The target is the HTH-type transcriptional regulator SarZ from Macrococcus.

Target sequence: MSDGLLAIRNLQKLQSEWTTLSRKILKSYDITFPQFRVLNGMHELQASGKRMTQSMVSEHTGIDVMTLSTIIRNLENRRLIRRQESRSDTRAKNVYLTTIGLSFIEEMEPIIEQAADSFFEEFSSDLKNQFCQLY

Starting minibinder sequence: MRYTVRELIRIMREEAGLSPSEFRDLFEALERVDRGEAREIEMRAGRFIVRLRKEGDDIVAEIEEASQ

Backbone model:
């Protein structure tokens, strides 16, 4: 088996382990880690002060437009985000965190960050730094 | 005692053991108060009674144990 194929298999196993851990942390809210990623990305973009569109969130998070549309609808149903239609382009909707969504992400970010730090604790600092610098 | 929304979420997670549907109900009530659809909402959340109201731009929660 090539080193590349082995590395890909190990990345998939690592992602599966993180998915299991993050699901346990988020279980009480019925929120998945991809949904958390969207909230986290919106929180980062909100700090920039610009209006957020679904397209900007897709680019920022790396989540494709089709998957993102489904996640945004779910988060809106949970009252964590709100969509606002643009009059000039009905498909270019603005999105923003609600008061509740902002409070939720501020509470959960340090919890998820601590879990992520613990998840990588067994890795060397060099390897962890290489992951952080990939993009 | 008076709590922020962030503190309310933490307390409900740690002390009340809310189900996902109970958190959805809590978030819906918070949004109704935030949008001014209700001036104040009192609701049960696990073993607690929660009172929610908007003060200025902030939502304030009061929490007490439910009577038996």
């Amino acid at each position: 088996m090539s080193d590349g194929l082995l590395a890909i298999r190990n990345l998939q196993k690592l992602q599966s382990e993180w998915t299991t851990l993050s699901r346990k942390i988020l279980k009480s809210y019925d929120i998945t880690f991809p949904q958390f990623r969207v909230l986290n990305g919106m929180h980062e973009l909100q700090a920039s002060g610009k209006r957020m569109t679904q397209s900007m969130v897709s680019e920022h998070t790396g989540i494709d437009v089709m998957t993102l549309s489904t996640i945004i609808r779910n988060l809106e149903n949970r009252r964590l985000i709100r969509r606002q239609e643009s009059r000039s382009d009905t498909r270019a909707k603005n999105v923003y965190l609600t008061t509740i969504g902002l409070s939720f992400i501020e509470e959960m970010e340090p919890i998820i960050e601590q879990a992520a730090d613990s998840f990588f604790e067994e890795f060397s600092s060099d390897l962890k730094n290489q992951f952080c610098q990939l993009y | 005692m008076r709590y922020t929304v962030r503190e309310l979420i933490r307390i409900m997670r740690e002390e009340a053991g809310l189900s996902p549907s109970e958190f959805r109900d809590l978030f819906e009530a918070l949004e109704r108060v935030d949008r001014g659809e209700a001036r104040e909402i009192e609701m049960r959340a696990g073993r607690f009674i929660v009172r929610l109201r908007k003060e200025g731009d902030d939502i304030v929660a009061e929490i007490e144990e439910a009577s038996q």

All structures and effects described here are computed predictions that have not been verified by measurement.

The first trial applies I9F/F23W/E28D to the starting template. Binder I9 rests against target S103 and F104, binder F23 against target S28 and Y29, and binder E28 forms a salt bridge with target R79. The variant shows much poorer predicted binding. It has no reliable placement, and the edits cannot be judged separately.

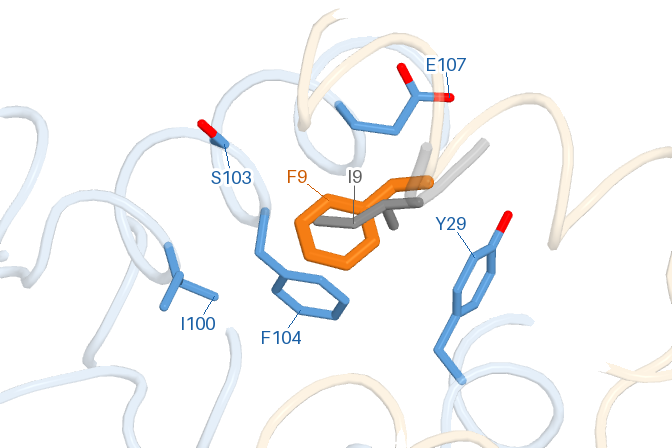
I9F is shown with the old side chain gray, the new one orange, and target residues including S103 and F104 blue. Only one of the repeated predictions is pictured each time, with dashes for its possible hydrogen bonds; only those that persist from model to model count as bonds in the text.

Next, I9L is examined at the same contact with target S103 and F104. Predicted binding is diminished. Leucine keeps both partners, so the contacts do not explain the loss, though isoleucine's branching may fit better.

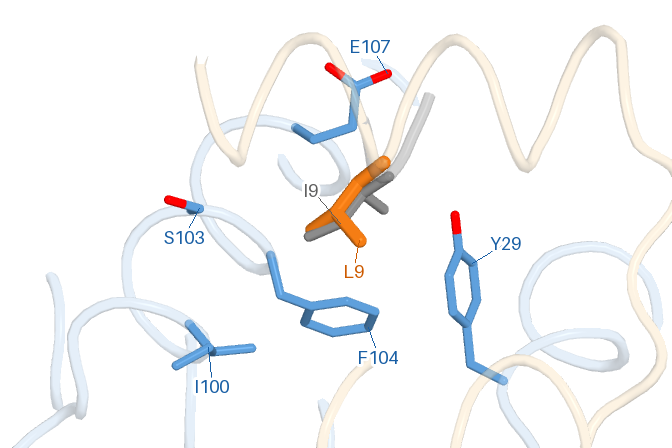
I9L is shown beside target S103 and F104.

R13K/L18R/R24K alters binder R13, which touches target Y29 and pairs with E107; binder L18, which grazes target S28; and binder R24, which pairs with target D30. The binder is expected to bind far less avidly. No dependable complex emerges, although both lysines conserve charge, and the cause is unresolved.

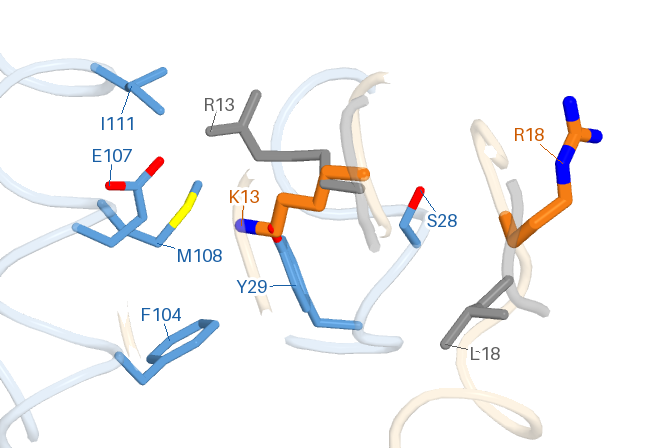
R13K/L18R is overlaid on the earlier pose near target S28, Y29 and E107.

R35E reverses a charge on the binder's second helix, close to the positive target R82. By prediction, this binder should bind much less avidly than the template. Its placement is uncertain, leaving unexplained why removing an apparent repulsion hurts.

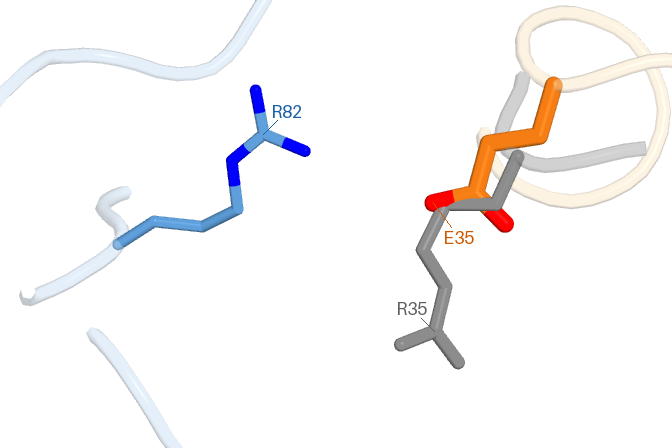
R35E is shown beside target R82.

F23V/E28D/E31R shrinks the side chain on target S28 and Y29 and changes two glutamates paired with target R79, the latter also with R82. Engineered into the template, the edits loosen modelled binding. The binder shifts, its V23 retains only target Y29, and its D28 loses steady contact. Binder R31 lies against target R78 and R79, where repulsion is plausible.

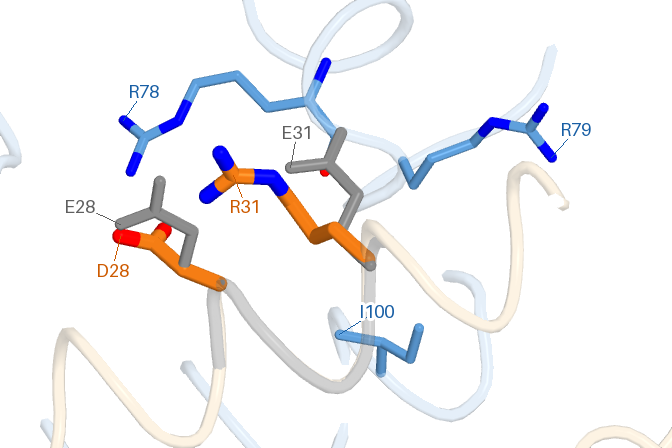
E28D/E31R is shown in the new pose near target R78 and R79.

R2K/F23W/F27L changes a loop residue without steady contact and two binder rings: F23, on target S28 and Y29, and F27, on target Y29, R79, L80 and I100. Predicted affinity goes down. The tryptophan reaches target Y29, D30 and F104, and the leucine meets R78, L80 and F104. Salt bridges from binder R13 and R24 disappear, possibly outweighing the new packing.

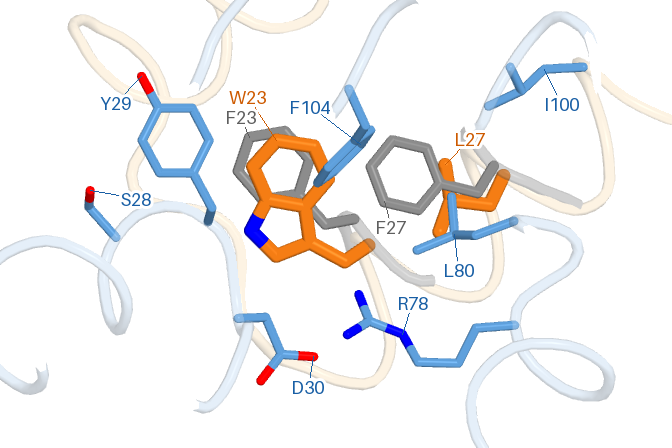
F23W/F27L is shown among target Y29, D30, L80 and F104.

F23M/F27Y/E31D alters the same two rings and shortens the glutamate paired with target R79 and R82. The variant shows far poorer computed binding. Without a credible bound structure, no single edit can be blamed.

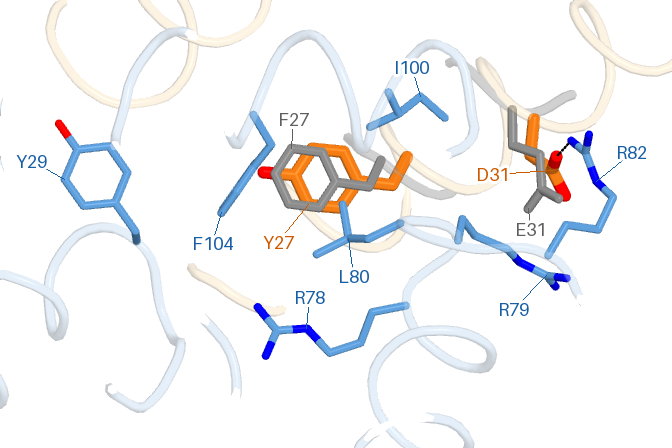
F27Y/E31D is shown near target Y29, R79 and R82.

Here F27L is examined alone, replacing the ring that spans target Y29, R79, L80 and I100. Predicted binding is greatly diminished, and no clear pose is found. The milder loss with R2K/F23W/F27L suggests that tryptophan partly makes up for the missing bulk.

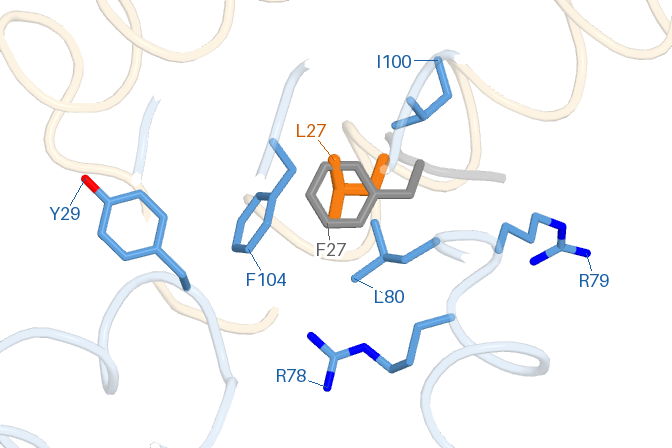
F27L is shown among target Y29, R79, L80 and I100.

I9H puts a polar ring where isoleucine meets target S103 and F104. With it, predictions suggest, the binder may well bind much less avidly. The complex is poorly defined, perhaps because histidine is costly to bury against phenylalanine.

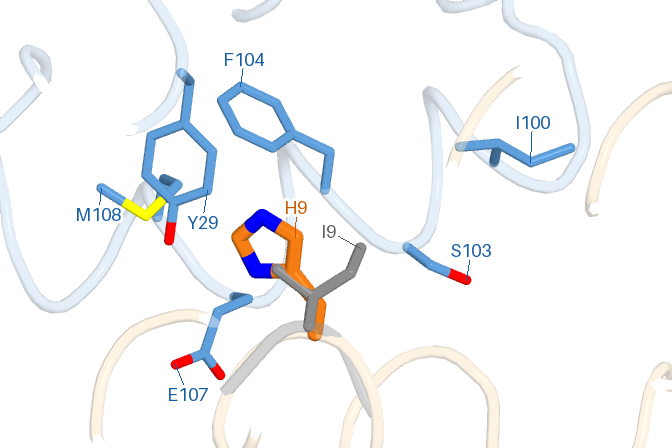
I9H is overlaid on the earlier pose beside target S103 and F104.

E31A removes the carboxylate that pairs with target R79 and R82. This binder is predicted to bind more avidly than the template. Alanine still touches target R79, while the binder shifts so that its V5 meets target T99, its R6 pairs with target E106, and its I9 reaches target E107. The small, helix-favoring residue may allow a seating worth more than the lost salt bridges. E31A is carried forward.

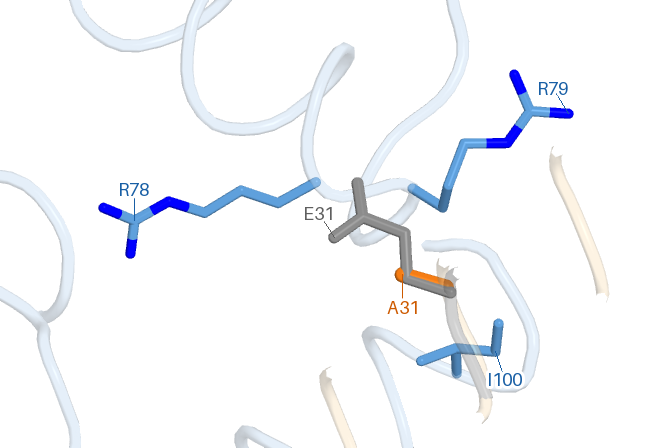
E31A is shown in the new pose near target R78 and R79.

I9L/F23W/R35E is made on this new template, where binder I9 contacts target S103 and E107, and binder F23 only brushes E107. Binder R35 lies along target R79 and hydrogen-bonds to the target backbone at N77. The edits sharply loosen predicted binding. No trustworthy structure remains to show which contact matters.

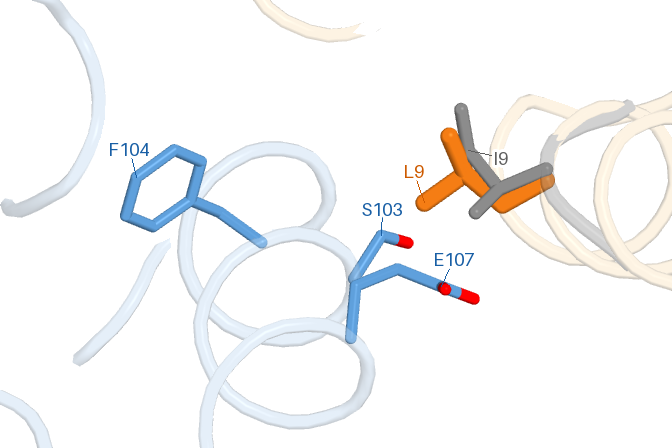
I9L is overlaid on the earlier pose near target S103, F104 and E107.

I9L alone changes the residue touching target S103 and E107. Computed affinity falls steeply. Leucine contacts target S103 and F104 as the binder moves, and binder P20 leaves target S28 and Y29. Side-chain shape here seems to influence how both helices sit, and this edit could account for the preceding loss.

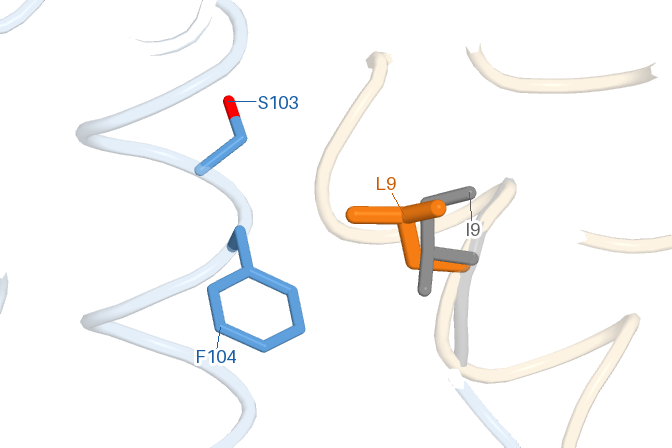
I9L is shown in the new pose beside target S103 and F104.

F27L replaces a ring that now lies on target I100, S103 and F104. The variant shows much poorer predicted binding. The pose changes and leucine keeps only target F104, suggesting that it covers too little of this hydrophobic surface.

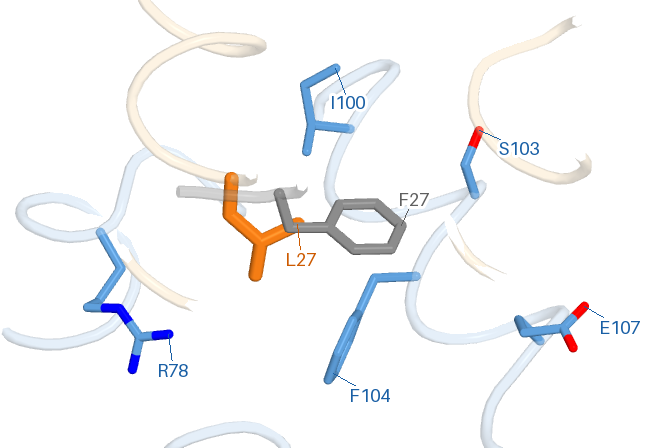
F27L is shown near target I100, S103 and F104.

F23W is then examined alone, enlarging the ring that skims target E107. Modelled binding is diminished. Tryptophan contacts target Y29 and E107, but binder I9 loses its own contact with E107, so the larger ring may be competing for space.

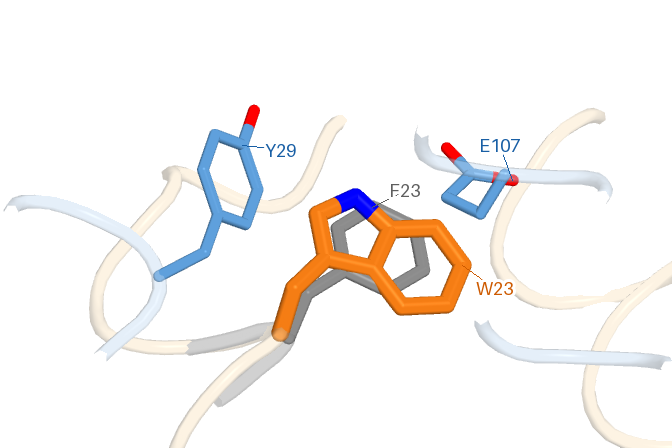
F23W is shown beside target Y29 and E107.

I59W enlarges a residue on the binder's third strand that touches target I100. With it, the binder is expected to bind less avidly. Tryptophan keeps that contact, and binder F23 gains target Y29, F104 and M108, while binder V5 leaves target T99. These mixed changes offer no clear explanation.

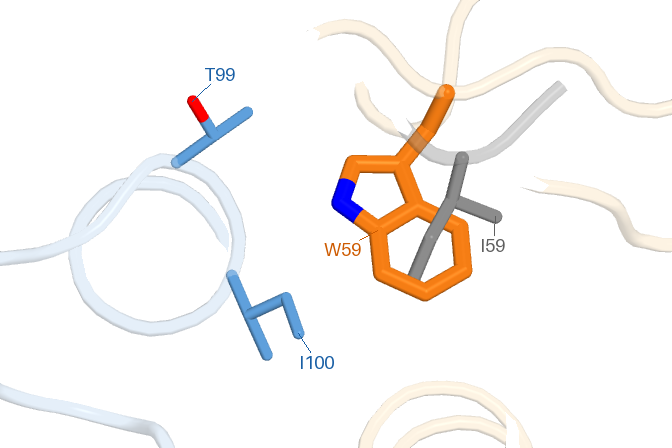
I59W is shown beside target T99 and I100.

F23W/F27V/R35E edits the second helix, where binder F23 grazes target E107, binder F27 covers target I100, S103 and F104, and binder R35 contacts target N77 and R79. By prediction, this binder should bind more avidly than the template. In a shifted pose, its W23 hydrogen-bonds to the backbone of target S28 and lies against Y29, D30 and F104. Its V27 retains target I100 and F104, and its E35 forms a salt bridge with target R79.

Valine plausibly makes room for tryptophan one helical turn away, and the new seating may bring the acid within reach of its partner. F23W and R35E were each unfavorable alone, the latter on the starting template, so the gain is assigned only to the combination. All three edits join the template.

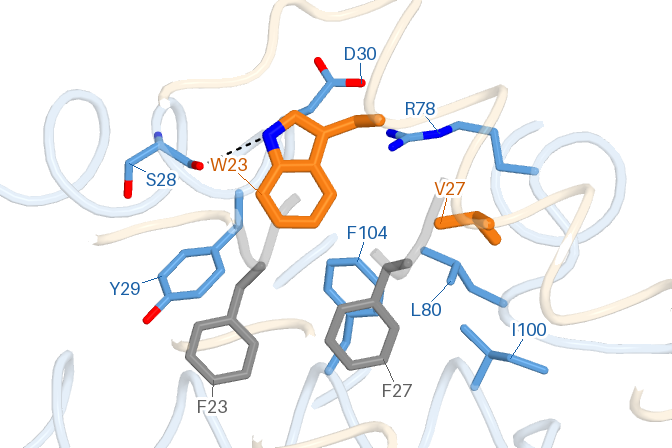
F23W/F27V is shown among target S28, Y29, D30, I100 and F104.

V27F/A31E/E35L restores two starting residues and removes an acid. Beforehand, binder V27 touches target I100 and F104, while binder A31 and E35 both engage target R79. The edits greatly loosen predicted binding. The phenylalanine adds target L80 and the glutamate regains its bridges to target R79 and R82, but the leucine scarcely reaches R82, and binder W23 loses target F104. Crowding between the rings and loss of the E35 bridge may both contribute.

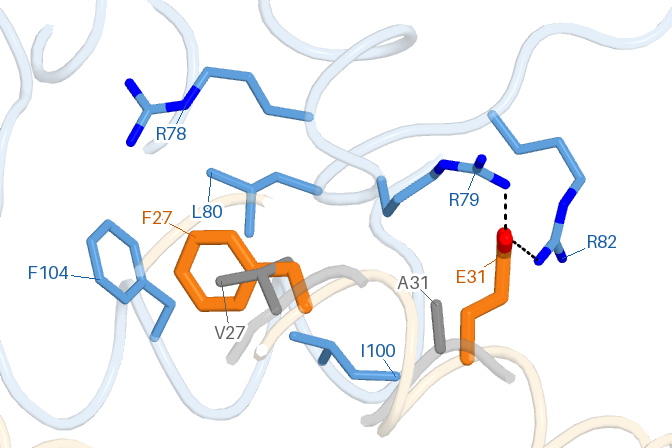
V27F/A31E is shown near target R79, L80, R82 and F104.

S67P changes a loop residue near the binder's C-terminus that has no lasting target contact. Predicted affinity is essentially flat. Proline also makes no steady contact, which probably explains the tolerance, and the template keeps serine.

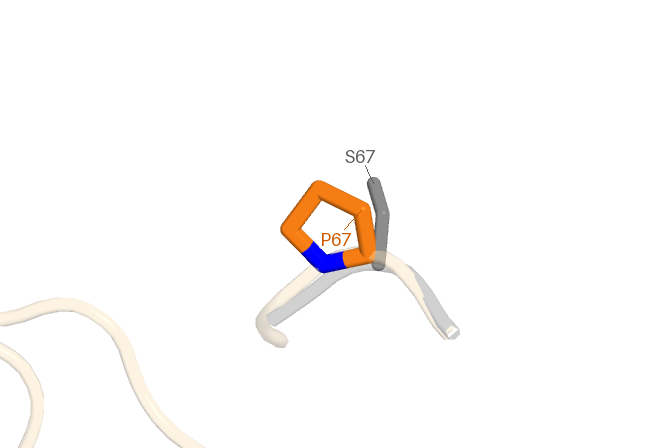
S67P is shown with no target residue near enough to draw.

I9F/E28D/R53T alters binder I9, now against target Y29, S103 and F104; binder E28, paired with target R79; and binder R53, which has no stable target partner. The variant shows far poorer predicted binding. Phenylalanine trades target Y29 for E107, aspartate loses the salt bridge, threonine stays unengaged, and binder R13 loses its hydrogen bond to target S28. Excess bulk at position 9 and insufficient reach at 28 are both plausible causes.

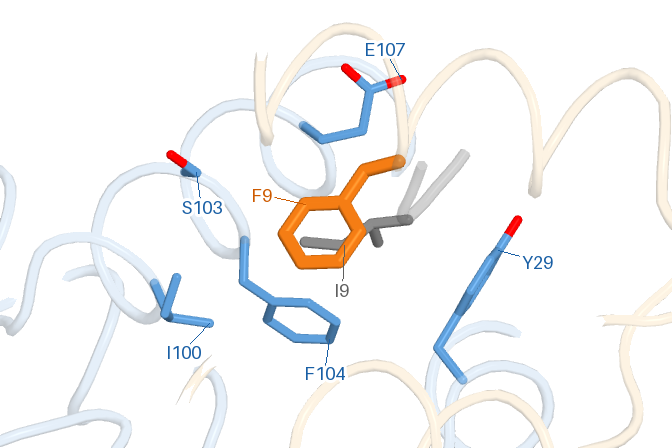
I9F is shown among target Y29, S103, F104 and E107.

The best design carries F23W/F27V/E31A/R35E. Its interface is modelled with confidence, and it is predicted to bind far better than the start.

Final sequence: MRYTVRELIRIMREEAGLSPSEWRDLVEALARVDEGEAREIEMRAGRFIVRLRKEGDDIVAEIEEASQ

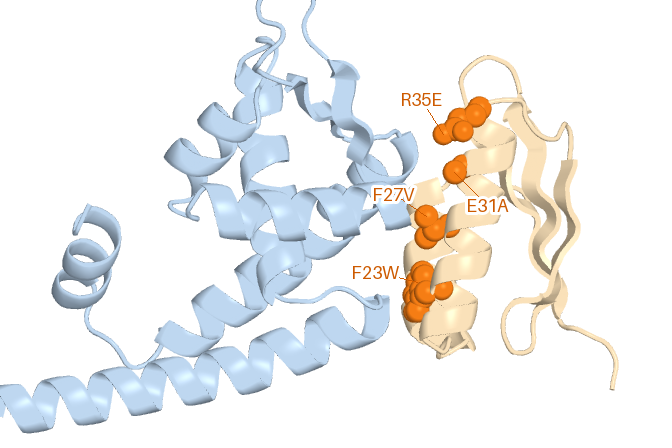
The final complex is shown with the target pale blue, the binder pale orange, and side chains that differ from the start as orange spheres.

The predictions favor a binder that covers target Y29, I100 and F104 with closely fitted hydrophobic side chains. Binder position 9 prefers isoleucine, as every variant with leucine, histidine or phenylalanine there fares worse. Binder positions 23 and 27 appear coupled, doing best as tryptophan and valine alongside A31 and E35, while binder L30 and D34 add packing against target I100.

Complementary charges flank this patch. Binder R6 and R10 pair with target E107, and nearby binder R13 hydrogen-bonds to target S28. Binder E28, E35 and E37 pair with target R79, whereas binder position 31 favors alanine even at the cost of salt bridges. The predictions discourage F23W or F27L alone and, less certainly because they occur only in combinations, a shorter acid at 28 or a positive charge at 31.